# Side-chain changes in a minibinder against a Nitrobacteraceae membrane protein

The target is an integral membrane protein from Nitrobacteraceae, or possibly one domain of it.

Target sequence: MRAATQFATVLSMSAVLAGQCAPALAAQAYEGFWASTKKDCRDQDSANRMSIEGGNRLYWYETRCRASEITADGKLSWKMKLACEGEGEKYRSSPRVSIAADGKLVMDNSPVGQGKRQTYVRCEIAKRR

Starting minibinder sequence: QQQESQKLQNAERLGDLVAEYYSIRRKYGANYEFDEKDAKSDDQRAAWAELMKLQDQIAALQQ

In silico complex, binder last:
């Protein structure tokens, strides 16, 4: 029996099905409701609240953004391209969003706060009785 | 003194649970509004049971 090194290209990639554009975006770890402090989580009108909803919509007090592109560049880190509207102006922003080891969300080059780094704690997702 | 890998594992675990939690809520209710009273079908009741399990696991990690 002859030893033939068969690095036969096992192409599992023949099933390229990327064209169907599923309408539902998978939620990621950054999904949900955030605030500068836990107390701010309970203030419905707080300017210190932020949410990431539907996988690609970001909301602050009087600022909303939609991500046209989200690229993971780490297990808990993403780069986003945002189209934003706030205080009567439309603009673009390219933040980096990451979740630190302590569970806080860190946003560099934020669309709010004059581009300074923002840090948020996750608001309580669900309560038990 | 450097417990970063344990904290990172916990953060990744929490992130996975939260992602699954919100994926279920979005599938069965607009604006994440899916409560026990809305679970009428077998699939919806199974989804509610899974949400309660996820809620317990999330709460344990957030303490």
């Amino acid at each position: 029996m002859r030893a033939a090194t068969q690095f036969a290209t096992v192409l599992s990639m023949s099933a390229v099905l990327a064209g169907q554009c599923a309408p539902a975006l998978a939620a990621q770890a950054y999904e949900g409701f955030w605030a500068s402090t836990k107390k701010d989580c309970r203030d419905q009108d707080s300017a210190n609240r932020m949410s990431i909803e539907g996988g690609n919509r970001l909301y602050w007090y009087e600022t909303r953004c939609r991500a046209s592109e989200i690229t993971a560049d780490g297990k808990l880190s993403w780069k986003m391209k945002l189209a934003c509207e706030g205080e009567g102006e439309k603009y673009r922003s390219s933040p980096r969003v990451s979740i630190a080891a302590d569970g806080k969300l860190v946003m560099d080059n934020s669309p709010v706060g004059q581009g300074k780094r923002q840090t948020y704690v996750r608001c309580e997702i669900a309560k038990r009785r | 003194q450097q417990q970063e890998s344990q904290k990172l594992q916990n953060a990744e675990r929490l992130g996975d649970l939260v992602a699954e939690y919100y994926s279920i809520r979005r599938k069965y209710g607009a604006n994440y509004e899916f409560d026990e009273k809305d679970a009428k079908s077998d699939d919806q009741r199974a989804a509610w049971a899974e949400l309660m399990k996820l809620q317990d696991q999330i709460a344990a990690l957030q303490q």

All structures and outcomes here are computed rather than measured, and real binding may differ.

## 1. G15Y

The G15Y mutant scores far below the starting design, which remains our template. Binder G15 lies in helix 1 and only grazes target A29. With tyrosine there, the binder can no longer be placed on the target with confidence, so there are no new contacts to read. Glycine lets a helix lie very close to another surface, and an aromatic ring probably has no room here.

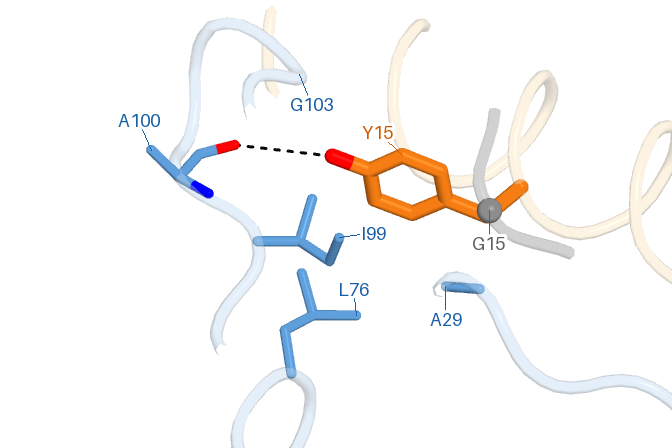
G15Y, with the old residue in gray, the new side chain in orange, and target A29, L76, I99, A100 and G103 in blue. Here and below, any dashes link polar atoms that lie close in one sampled model; the text counts only contacts that most of the models share.

## 2. G15M

Methionine at the same position is also expected to hurt, and the template keeps its glycine. The faint contact with target A29 again gives way to an uncertain binding arrangement. Methionine is flexible and generally suits a helix better than glycine does, which suggests that the difficulty is space at the interface.

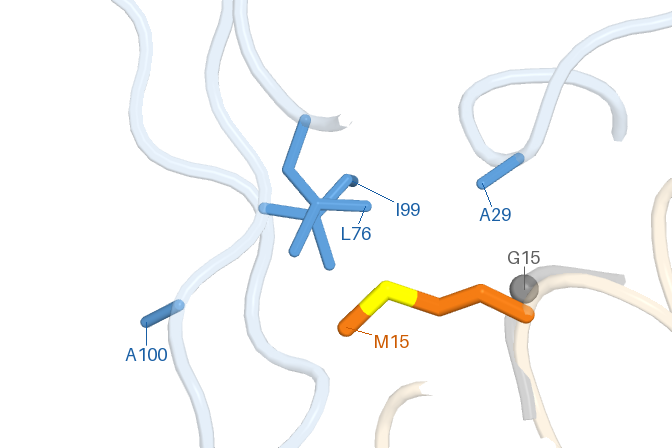
G15M, seen with target A29, L76, I99 and A100.

## 3. G15R

G15R is predicted to destabilize the complex severely and is dropped. Where glycine just reaches target A29, arginine leaves the binder without a reliable placement. Aromatic, aliphatic and charged replacements have now all done worse, so their shared bulk is the likeliest cause.

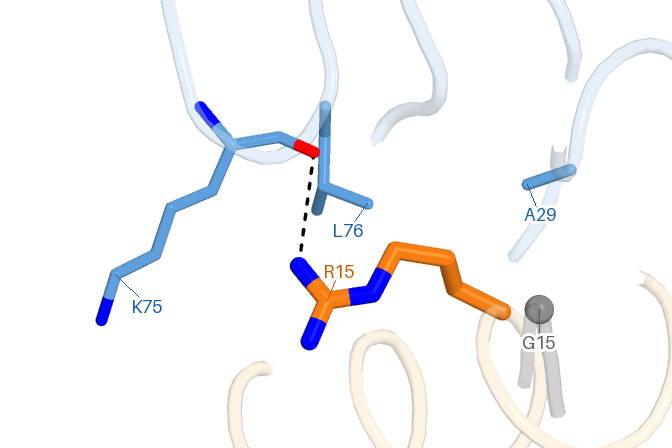
G15R alongside target A29, K75 and L76.

## 4. E12L

The E12L mutant scores level with the template, so E12 stays. In helix 1, the glutamate rests against target loop residues K75 and L76, and leucine does the same. Elsewhere, binder Q55 gains a hydrogen bond to the backbone of target I125. Despite the neighboring lysine, position 12 seems to contribute through packing, which either side chain can supply, more than through charge.

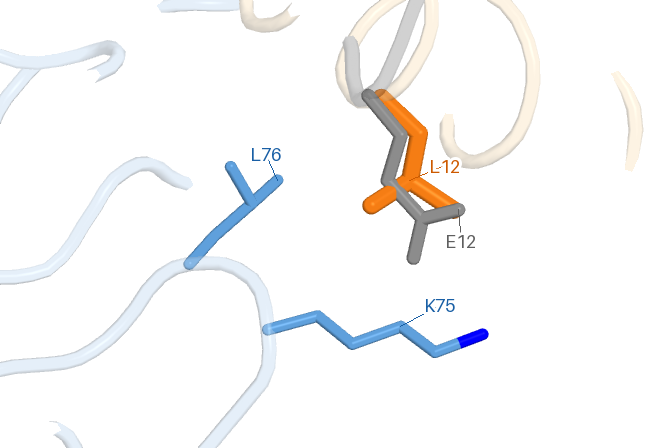
E12L beside target K75 and L76.

## 5. A19Y

A19Y is expected to hurt and is not kept. The helix 1 alanine sits against target Q28, whereas tyrosine reaches target A27, E31 and G54 and hydrogen bonds to the backbone of L25.

The binder shifts, however. Its E4 and L14 now meet target A101 and R122, respectively, but its Y22 leaves target E31 and G32, and its E12 leaves target K75. Binder R26 also comes near the like charge of target R57. The ring's own contacts apparently fail to repay the disturbance around it.

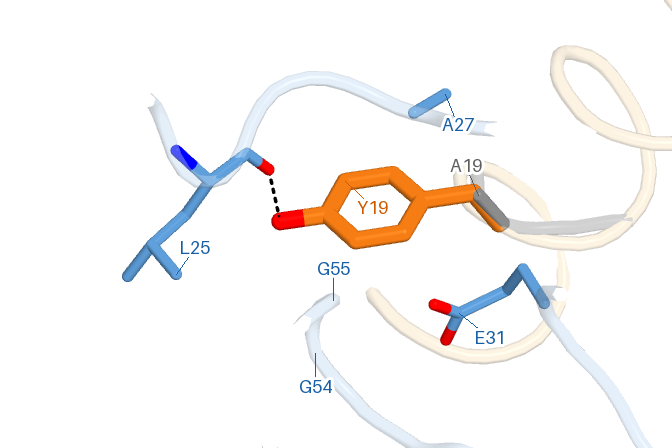
A19Y with target L25, A27, E31 and G54, the old binder overlaid on the new pose.

## 6. Y32Q

Y32Q scores above the template and is carried forward. From the binder's loop, tyrosine hydrogen bonds to target E31 and the G54 backbone while lying against E53. Glutamine makes no persistent contact in this mutant, and binder V18 also loses touch with target I125.

These losses do not explain the gain. Perhaps holding the tyrosine against the target requires an awkward loop conformation, but that is conjecture.

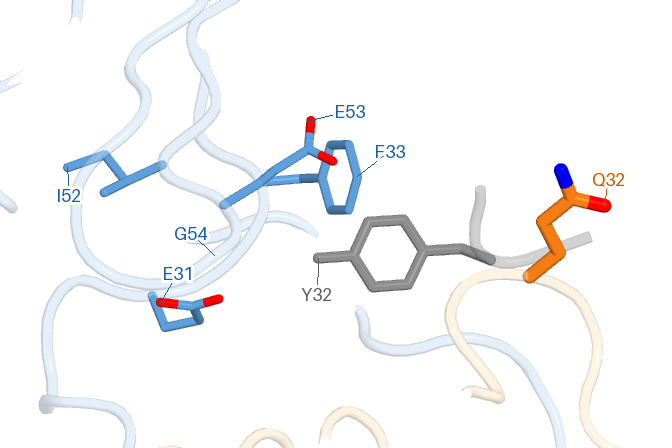
Y32Q, shown with target E31, F33, I52, E53 and G54.

## 7. A30I

Added to Y32Q, A30I is predicted to stabilize the complex, and it joins the template. Neither alanine nor isoleucine at this loop position engages the target steadily, although binder V18 regains its contact with target I125. The benefit may be indirect: isoleucine is hydrophobic and branches close to the backbone, so it could restrict the loop or settle it against the rest of the binder.

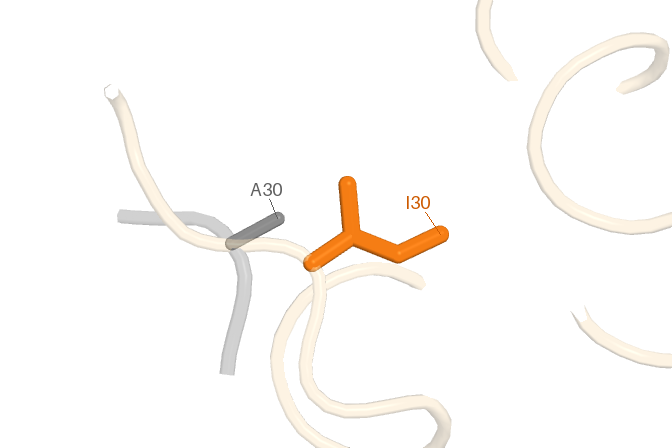
A30I, with no target residue near enough to appear.

## 8. R26Y

R26Y is expected to make little difference, and arginine is retained. This helix 1 residue forms a salt bridge with target E31, hydrogen bonds to the L25 backbone and lies against G54. Tyrosine covers target A27, E31 and G54, with hydrogen bonds to E31 and the G54 backbone. Both side chains are long, end in a flat group and can donate a hydrogen bond, which may be why they serve this patch about equally.

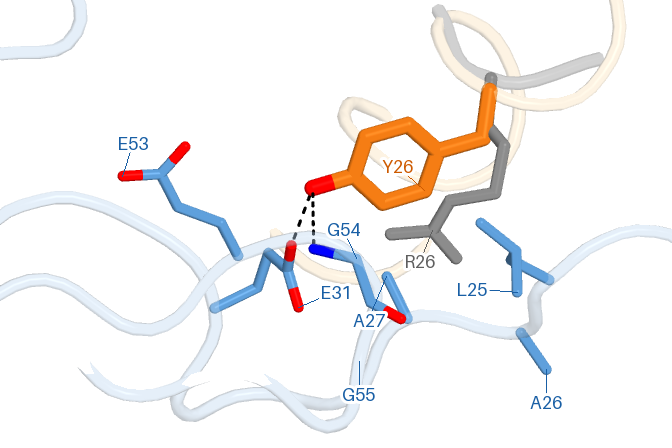
R26Y among target L25, A27, E31, G54 and their neighbors.

## 9. A19I

With A19I the design scores about the same, so the template is unchanged. Isoleucine extends alanine's contact with target Q28 to A27 and A29, but binder S23 loses its hydrogen bond to the A27 backbone. The added packing and the lost bond may cancel. Taken with A19Y, this suggests room for a medium aliphatic side chain, though not for a large ring.

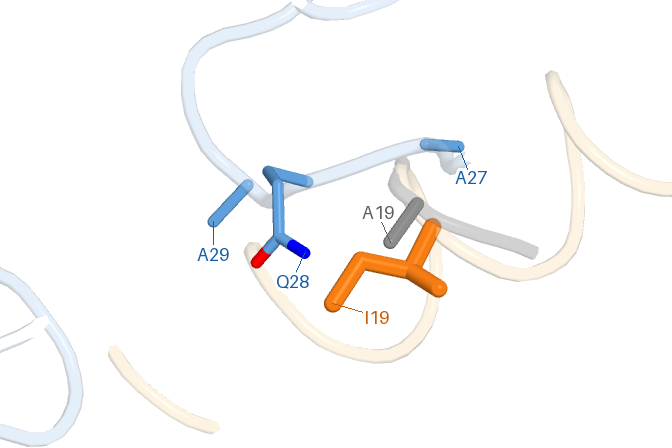
A19I next to target A27, Q28 and A29.

## 10. R25Q

R25Q is expected to help, and the template now carries Y32Q+A30I+R25Q. Arginine at this helix 1 position has no lasting partner on the target, while glutamine hydrogen bonds to target R128. That residue also picks up hydrogen bonds from binder Y21 and the loop backbone at I30 and N31, although binder V18 again parts from target I125.

A plausible reading is that R25 repels the target arginine. A neutral amide would let it approach and offer an oxygen to its guanidinium group, which can donate hydrogen bonds in several directions at once.

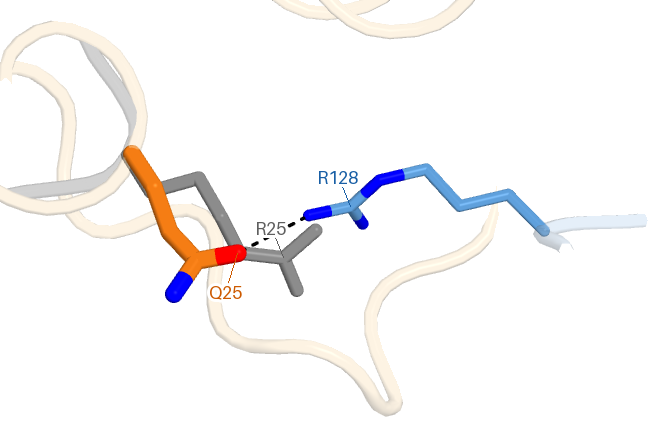
R25Q and target R128, with the old binder superimposed on the new pose.

## 11. D43A

D43A leaves the predicted stability of the complex essentially unchanged and is not adopted. Neither aspartate nor alanine at this helix 2 position holds a steady contact with the target, so the charge appears to matter little to the interface.

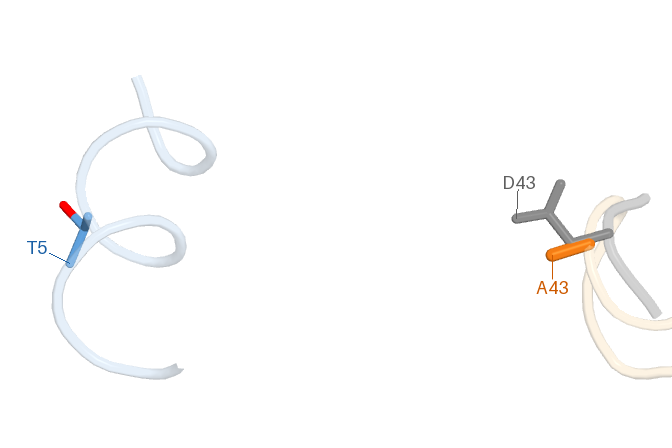
D43A, with target T5 in view.

## 12. Q25D

The Q25D mutant scores below the template, which keeps Q25. Aspartate turns the hydrogen bond with target R128 into a salt bridge, but the binder's I30 backbone loses its bond to R128. Binder Q32, which in the current template rests on target A126 and hydrogen bonds to its backbone, lets go as well.

The shorter, charged side chain may draw R128 into a position that suits the loop less well. Neutral glutamine thus outranks both the positive and the negative residue tried here.

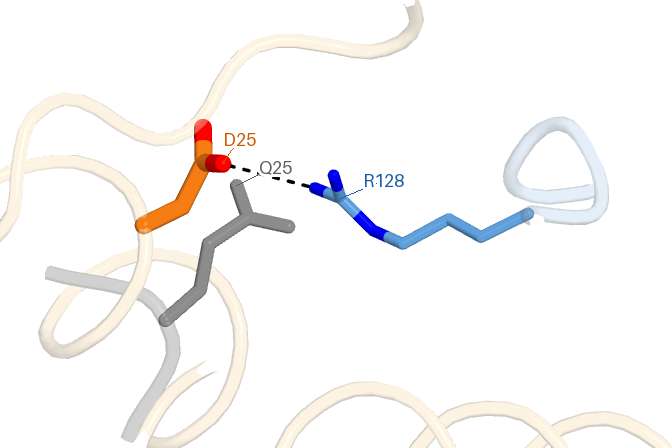
Q25D together with target R128.

## 13. R26Y

On the template that now includes Q25, R26Y again scores on a par with arginine and is not taken up. The salt bridge to target E31 becomes a hydrogen bond, the backbone bond moves from target L25 to G54, and the ring lies against E31 and G54. The exchange seems largely independent of the new arrangement around target R128.

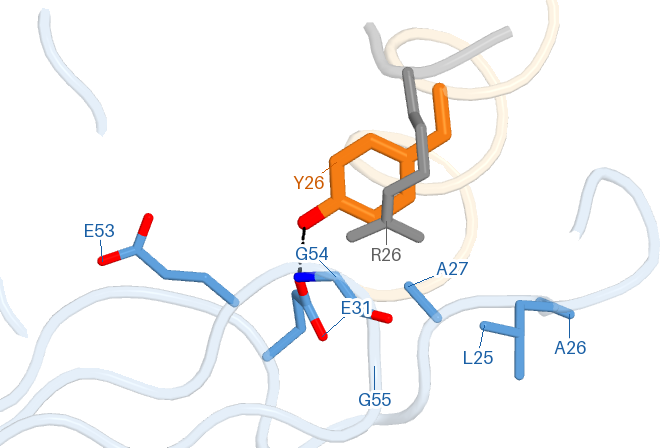
R26Y in the Q25 template, with target L25, A27, E31 and G54 among the residues drawn.

## 14. R26D

R26D is expected to hurt badly, so R26 stays. Arginine's contacts with target L25 and G54 disappear, and its salt bridge is replaced by a negative charge close to target E31. A new contact between binder A19 and target A27 evidently does little to compensate. Since neutral tyrosine is tolerated, losing the positive charge is unlikely to be the whole cause; short reach and repulsion fit better.

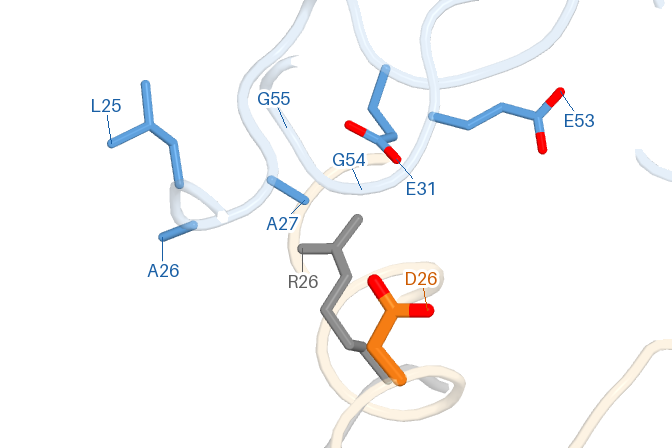
R26D amid target L25, A27, E31, E53 and G54.

## 15. I30D

I30D is predicted to destabilize the complex and is set aside. In the template, the I30 backbone hydrogen bonds to target R128, whereas aspartate makes no sustained contact. Binder Y21, Q25 and N31 lose their bonds to R128 too, while Q55 gains one to the target A126 backbone.

Aspartate has the same backbone atoms to offer, so the side chain probably acts through the shape of the loop. That would also fit isoleucine's advantage over alanine.

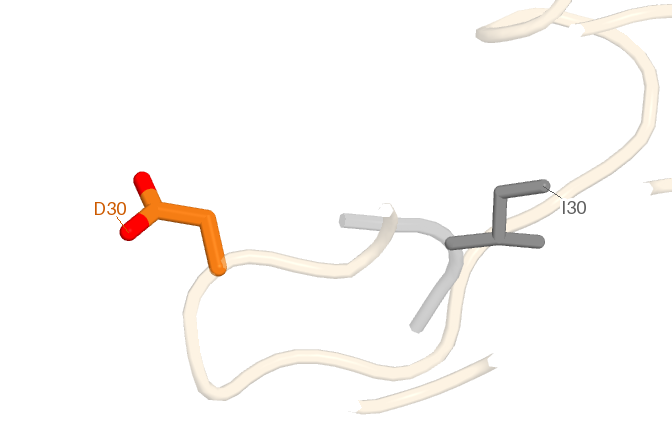
I30D, with the old binder laid over the new pose and no target residue close enough to draw.

## 16. Q55E

Q55E is expected neither to help nor to hurt appreciably, and glutamine remains. From helix 2, Q55 leans on target K127 and hydrogen bonds to the R128 backbone. Glutamate preserves these contacts and adds packing and a salt bridge with R128. Meanwhile, binder Q25 and I30 lose their bonds to that arginine, and Q32 no longer rests on target A126. The new charge pair seems to gain about as much as it displaces.

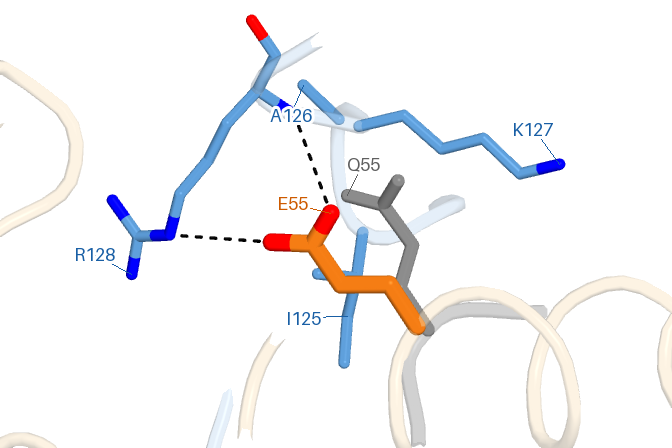
Q55E with target I125, A126, K127 and R128.

## 17. M52Y

The M52Y mutant scores below the template and is discarded. Methionine in helix 2 lies against target R128, but tyrosine only brushes it, and binder Y21, Q25 and I30 all lose their hydrogen bonds to it. Binder R26 gains a contact with target A24, and Q55 a bond to the target A126 backbone, apparently without making up the difference. Flexible methionine may support the arginine in a way that a rigid ring cannot.

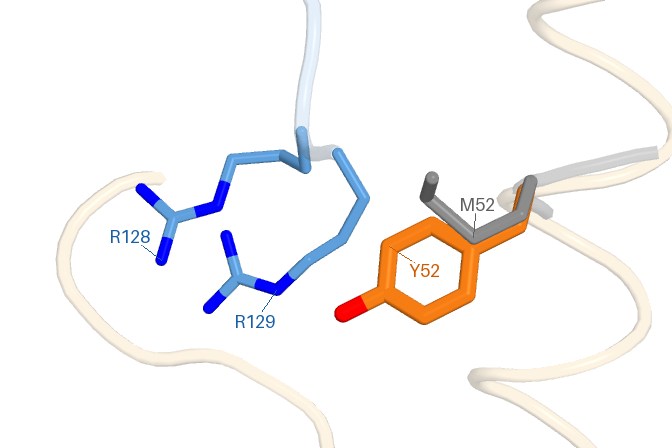
M52Y near target R128 and R129.

## The best design and what this target wants

The best design is R25Q+A30I+Y32Q, which scores far above the start and has a confidently predicted interface.

Final sequence: QQQESQKLQNAERLGDLVAEYYSIQRKYGINQEFDEKDAKSDDQRAAWAELMKLQDQIAALQQ

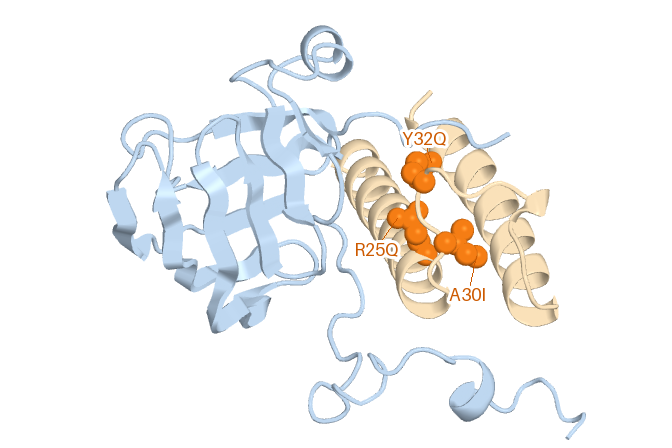
The whole final complex, with the target in pale blue, the binder in pale orange and the side chains changed by R25Q+A30I+Y32Q as orange spheres.

The predictions favor a binder whose helix 1 lies close along the target. Binder K7, L8 and A11 meet target A101, E12 meets target K75 and L76, and V18 meets target R122. Further along, binder Y22 covers target E31, G32 and I125, and S23 bonds to the target A27 backbone. Of these, only position 12 is varied, and it accepts leucine. Glycine is preferred at binder position 15, and alanine or isoleucine at 19. Position 26 suits a long hydrogen bond donor, arginine or tyrosine, facing target E31.

They also favor a hold on the target loop from I125 to R128. Binder Y21, a neutral glutamine at 25 and the backbone at 30 and 31 hydrogen bond to R128, with methionine at 52 alongside. In the binder's loop, isoleucine does best at 30, and glutamine at 32 reaches target A126. From helix 2, I58 touches target I125, and either glutamine or glutamate at 55 engages target K127 and R128.

The changes predicted to hurt are bulky side chains at 15, tyrosine at 19 or 52, and aspartate at 25, 26 or 30. Neither added salt bridge to target R128 improves the design, so the predictions favor preserving the neutral hydrogen bond partners around it.